# A nanobody against the helical face of a SufE family protein

The surface covered by this nanobody lay near the N terminus of a SufE family protein from a Chromatiales bacterium. Two helices and their connecting loop presented a pair of phenylalanines amid acidic and basic side chains. All structures and binding outcomes described here were computed, and none was measured.

Target sequence: METLERIIETFEFFEDWEDRYRYLEELGERLSAFPEGLKTPEHLVHGCVSQVWVVAEPQPGSQPTVLRFRGDSDTPIIKGILAILLAMYDGRTPDEALALEPDELFQRLGIYEHLSPNRHVGVYAMVEKFRNLARACRRAA

Starting nanobody: QVQLVESGGGLVQAGGSLRLSCAASGSISRFFTMGWYRQAPGKQRELVAAILSSGTIGYADSVKGRFTLSRDNAKNTVYLQMNSLKPEDTAVYYCNVLDLGSYWGQGTQVTVSS

Folding the sequences together gives this model.
Amino acid sequence: METLERIIETFEFFEDWEDRYRYLEELGERLSAFPEGLKTPEHLVHGCVSQVWVVAEPQPGSQPTVLRFRGDSDTPIIKGILAILLAMYDGRTPDEALALEPDELFQRLGIYEHLSPNRHVGVYAMVEKFRNLARACRRAA
Amino acid sequence: QVQLVESGGGLVQAGGSLRLSCAASGSISRFFTMGWYRQAPGKQRELVAAILSSGTIGYADSVKGRFTLSRDNAKNTVYLQMNSLKPEDTAVYYCNVLDLGSYWGQGTQVTVSS
């Protein structure tokens, strides 16, 4: 929540796309390391030109149960967009995660306006992966 | 783990100047975007000046032309030069790396009397 609020504030503070692009790359470079053993076909986001992996798991001992999301990408700008999604989705219950509207946020930040069509498709696929993981965790609860 | 310590606040008359410093303990990566926030009593904390890792600097409209932000990477220190101060600038000022969770220092009080 607070990390997402600061990301939004920074985007709105620096309106030039070159500045926002570099900030996205910074966000991606600062993501926690993602284990090589988790880079499997099951965790891959299909429909992305870039390689993107996302996993989710219930946080042990949480009440109500909240989800831990992790992810990685081989492409700096996509990894930065993934960092925004992680800030939105991490620490949420499955029902809270399914209520999120990341497409509205990406529109507000101008991200969709500045992506090529192939990257648009990839970002939609990333969002759907987060939703599918939340649905799967809800059923297991 | 990085801790940020603000200093340089004080009491000054309207039209005066202050220079705030933000010293980091430990090393700050060149990839960190840093900024100065302020919080007046009963108001939400607001970002007033920031510098991206690329070196691009931005300012809130309320302080443009009066505040100047600079960064000394060798000293892990960010400065905020505040000129032409107004009573509306009265607040506690905080520096932060813009995407560090909820870790805030104690800040430094700036009080501008008319």

Numbering runs sequentially along each chain and follows no antibody scheme. Each round altered the parent, the best design up to that point, and replacements were carried forward only if the variant ranked higher.

## CDR2 and the phenylalanine pair

The first round, L52I+I57S, ranked lower than the parent. L52 had rested against target F14 and D19, whereas isoleucine met F14 and Y23. Position 57 only grazed target F14 with either side chain. Branching closer to the backbone may have fitted less well at 52, although the replacements were not separated.

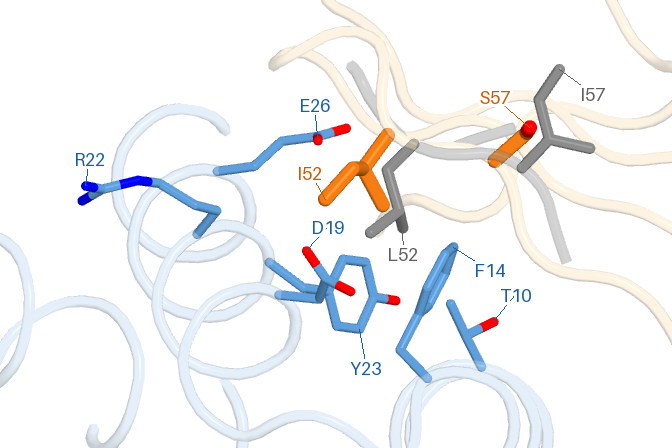
L52I+I57S is shown near target F14, D19 and Y23, with old side chains gray, new ones orange and target residues blue. These views use one predicted model apiece and draw its polar contacts as dashes; only those that persist from model to model count as bonds in the text.

I57F+Y59N+L100D also ranked lower. All three positions stayed peripheral, with D100 brushing target R30 where leucine had brushed R6. The cost may have been indirect, since binder L52 lost its contact with target D19, and binder T56 its contact with target F14.

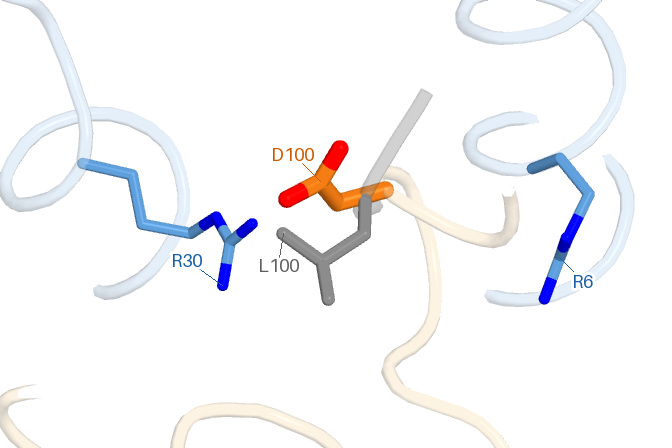
L100D is shown with target R6 and R30.

With F31L+T56I+L100E, the ranking hardly moved. I56 still lay against target F14 and D19 but lacked the hydroxyl that had hydrogen-bonded to the latter. Binder E100 formed a salt bridge to target R30, perhaps offsetting that loss, while position 31 gave up its faint contacts.

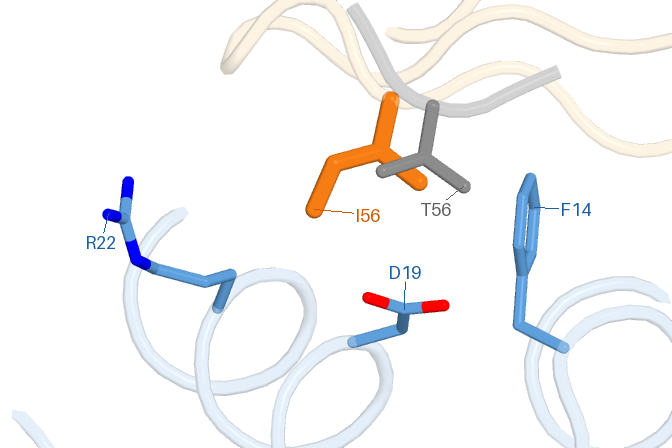
T56I is shown with target F14, D19 and R22.

A50M+G101R likewise ranked about level with the parent. Methionine kept alanine's contacts with target F13 and F14 and reached T10 as well. In CDR3, position 101 lost its backbone hydrogen bond to target R6, so gains and losses may have cancelled.

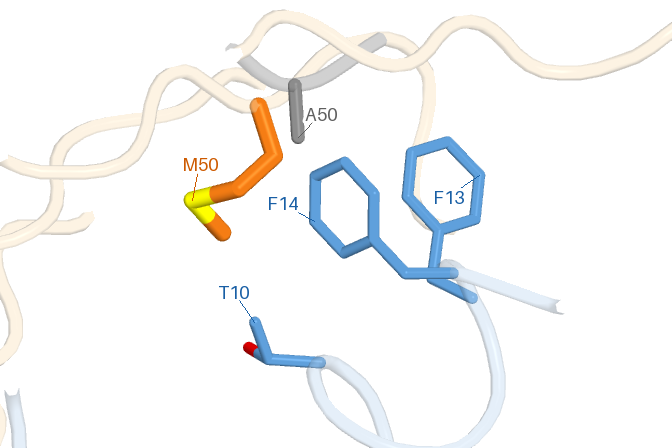
A50M appears beside target T10, F13 and F14.

The parent ranked higher than the next variant, L52N+Y59F. Asparagine stayed against target F14 and hydrogen-bonded to D19, while position 59 remained marginal and binder N96 lost its bond to target R6. A polar amide was plausibly a poorer neighbor than leucine for the aromatic ring.

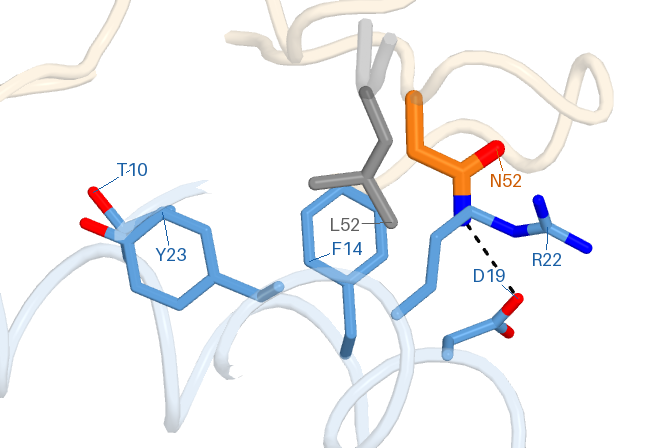
L52N appears among target F14, D19, R22 and Y23.

F32V+A50Y+G58Y ranked far lower, and the variant could not be placed reliably on the target. In the parent, F32 had leaned on target R30, and the small residues at 50 and 58 had faced target F13 and F14. Two tyrosines may have overcrowded that space.

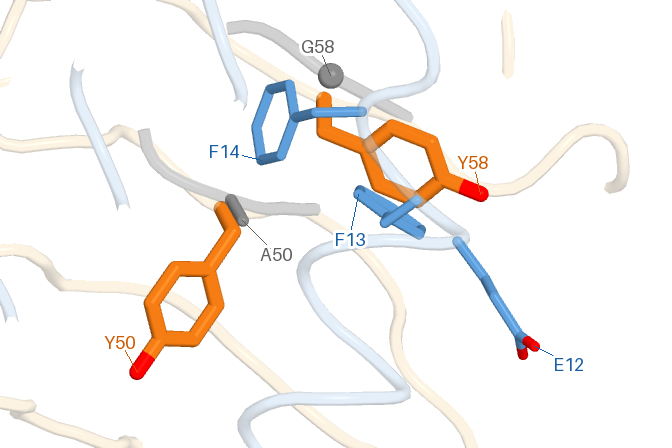
A50Y+G58Y is overlaid on the parent's pose beside target E12, F13 and F14.

## CDR1 and the middle of the interface

F31K+T33P ranked higher and became the parent. T33 had hydrogen-bonded to target E26, whereas proline, which has neither a hydroxyl nor a backbone NH, lay against target R30. The backbones of binder S53 and S54 now bonded to the glutamate instead. K31 made no lasting contact, which suggested, without proving, that proline mattered more.

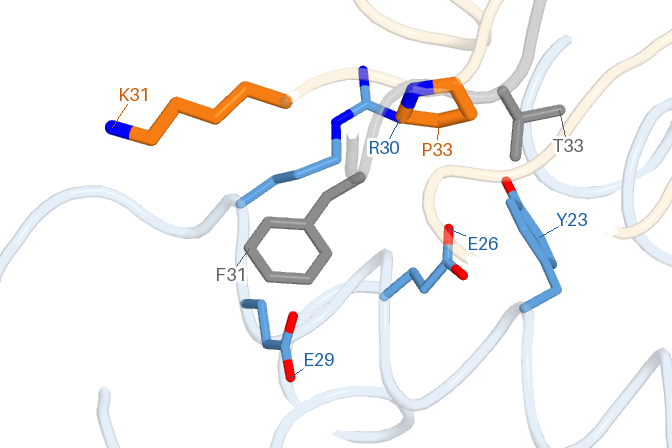
F31K+T33P is shown with target Y23, E26, E29 and R30.

Against this parent, A50N+L98V ranked much lower. Position 98 exchanged a backbone hydrogen bond to target R30 for contacts with E2 and R6, and binder V97 and D99 lost contacts with target R6 and I7, respectively. CDR3 had apparently shifted. Asparagine at 50 also set a polar group against target F13, possibly adding to the cost.

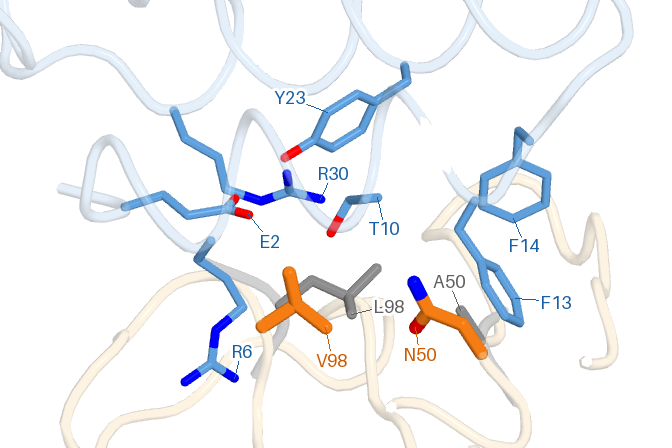
A50N+L98V is shown with target E2, R6, F13 and R30.

The round with I57T+G58S produced a higher-ranking design, and both replacements were kept. Glycine had only skimmed target F13 and F14, but serine nestled against both and hydrogen-bonded to the F13 backbone. Its small hydroxyl side chain seemed suited to reaching the main chain without crowding the rings. Binder T57 remained peripheral.

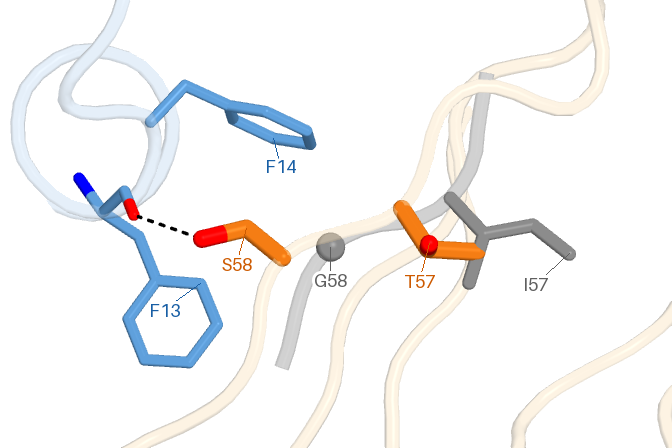
I57T+G58S appears beside target F13 and F14.

P33R+Y59N ranked far below the new parent. Where proline had by now only light contacts, arginine pressed against target Y23 and formed a salt bridge to E26, but it also approached the like charge of target R30. Binder F32 lost its hold on that residue, and position 59 stayed marginal. Repulsion and bulk may have outweighed the new ion pair.

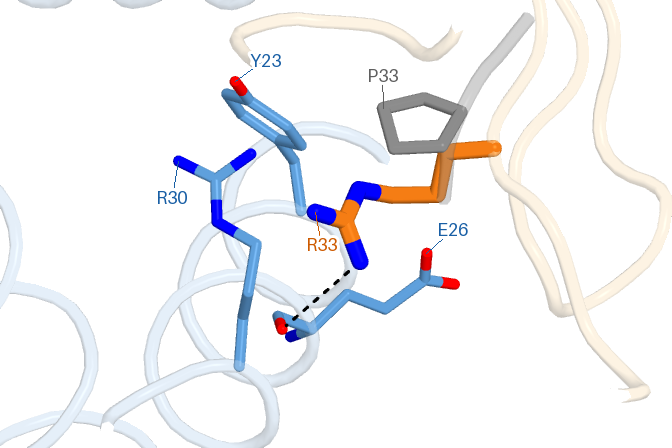
P33R appears among target Y23, E26 and R30.

## The loops along the charged second helix

N96H+L100I lowered the ranking. I100 reached target L27 and L31, while position 96 remained on the fringe of target R6. Hydrogen bonds from the binder's K31 backbone to target R30 and from its S54 to target E26 disappeared, so the new hydrophobic contact may have come at their expense.

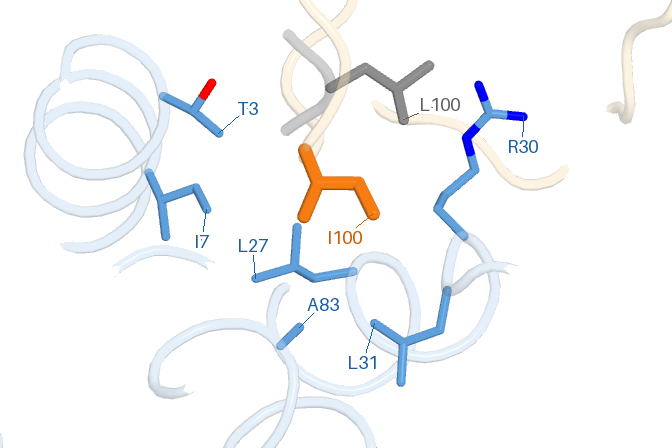
L100I is shown near target L27, R30 and L31, with the parent overlaid on the new pose.

K31I+S53R+S58G ranked lower too. Binder R53 traded serine's side-chain hydrogen bond to target E26 for a salt bridge to E29. Meanwhile, position 31 lost its backbone bond to target R30, and glycine at 58 surrendered the close fit against target F13 and F14. The losses probably exceeded the gain.

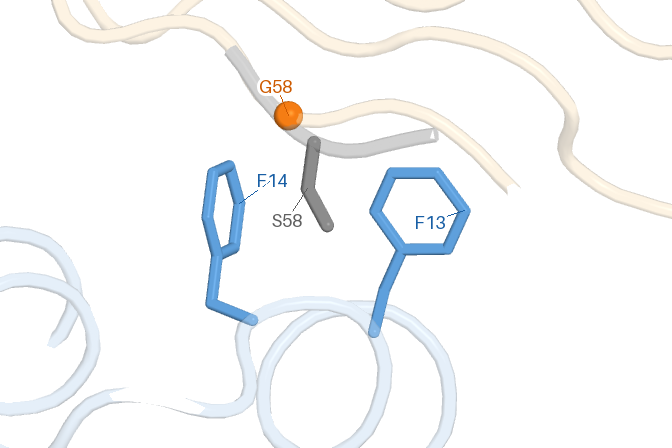
S58G is shown with target F13 and F14.

F32E+T56D sent the ranking sharply lower, even though E32 formed a salt bridge to target R30 and D56 another to target R22. The aromatic ring that had covered R30 was gone, and D56 brought its carboxylate close to that of target D19. Exposed ion pairs often repay little of their desolvation cost, which may have applied here.

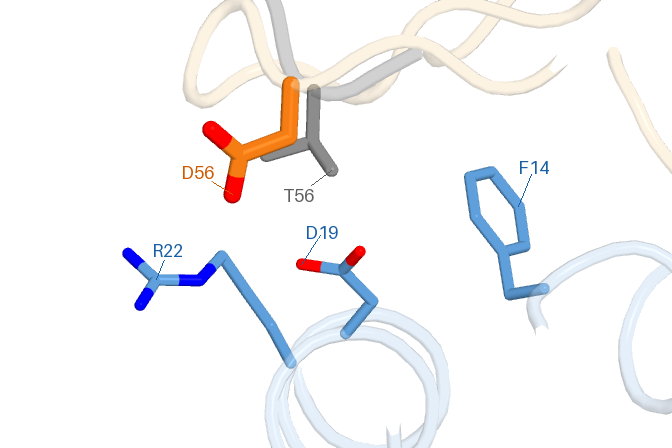
T56D appears beside target F14, D19 and R22.

The Y59E+L98D variant ranked lower than the parent. Leucine at 98 had rested on target T10, whereas aspartate paired with target R30, and binder K31 lost its backbone bond to that arginine. Position 59 still only grazed target F13. The salt bridge seemed a poor exchange for nonpolar contact.

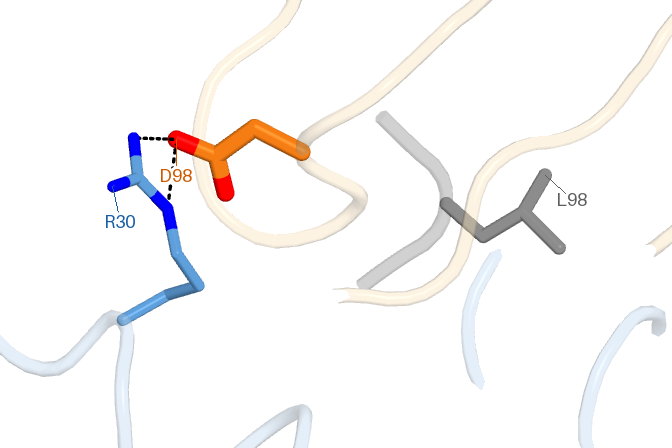
L98D is shown with target R30, with the parent overlaid on the new pose.

A50G+S53A+S54R ranked higher and was retained. Positions 53 and 54 lost their side-chain hydrogen bonds to target E26 but kept those made by their backbones. R54 lay along that glutamate and reached target E29 to form a salt bridge, while G50 made lighter contact with the phenylalanine pair than alanine had. The arginine was a plausible source of the gain, though it was never tested alone.

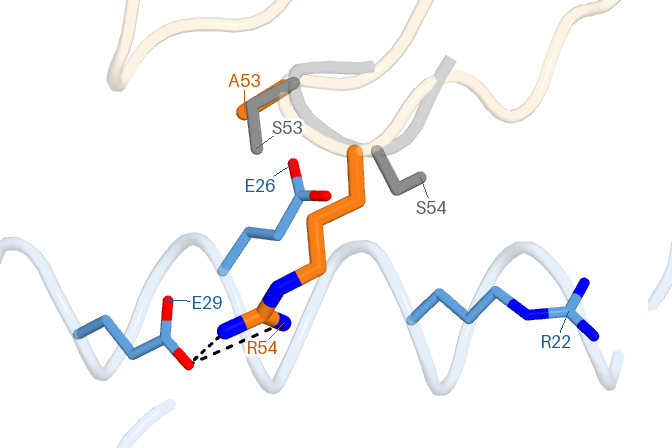
S53A+S54R is shown with target R22, E26 and E29.

## The interface as a whole

This last variant was the best overall and ranked far higher than the start in predicted binding. It carried F31K+T33P+A50G+S53A+S54R+I57T+G58S.

Final nanobody: QVQLVESGGGLVQAGGSLRLSCAASGSISRKFPMGWYRQAPGKQRELVAGILARGTTSYADSVKGRFTLSRDNAKNTVYLQMNSLKPEDTAVYYCNVLDLGSYWGQGTQVTVSS

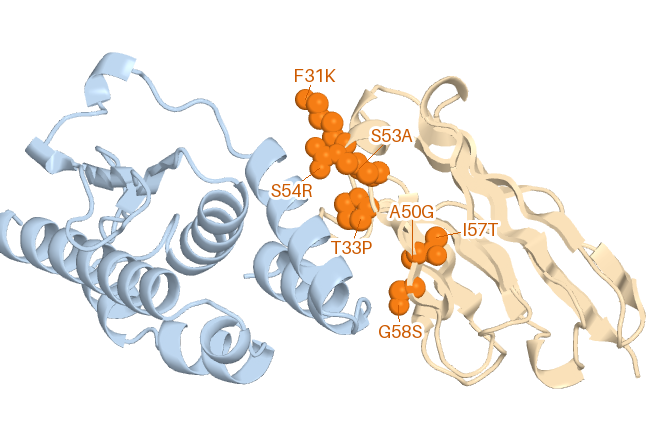
The final complex is shown with the target pale blue, the binder pale orange and side chains that differ from the start as orange spheres.

Around target F13 and F14, the predictions favored a close, largely nonpolar cover, with binder leucines at 47 and 52, serine at 58 and an uncharged residue at 56. Position 50 accepted glycine, alanine or methionine. Along the second helix, they favored backbone hydrogen bonds from binder 53 and 54 to target E26, arginine at 54 reaching target E29, proline at 33, and binder F32 and D99 engaging target R30. On the first helix, the preferred design kept L98 against target T10 and the CDR3 backbone bonded to target R6.

The predictions argued against tyrosines at 50 and 58 together, asparagine at 50, arginine at 33, acidic residues at 32 and 56, and the substitutes tried for L52 and L98. Every round combined replacements, so these assignments remained inferences. Added salt bridges repeatedly failed to rescue variants that had lost close packing or brought like charges together.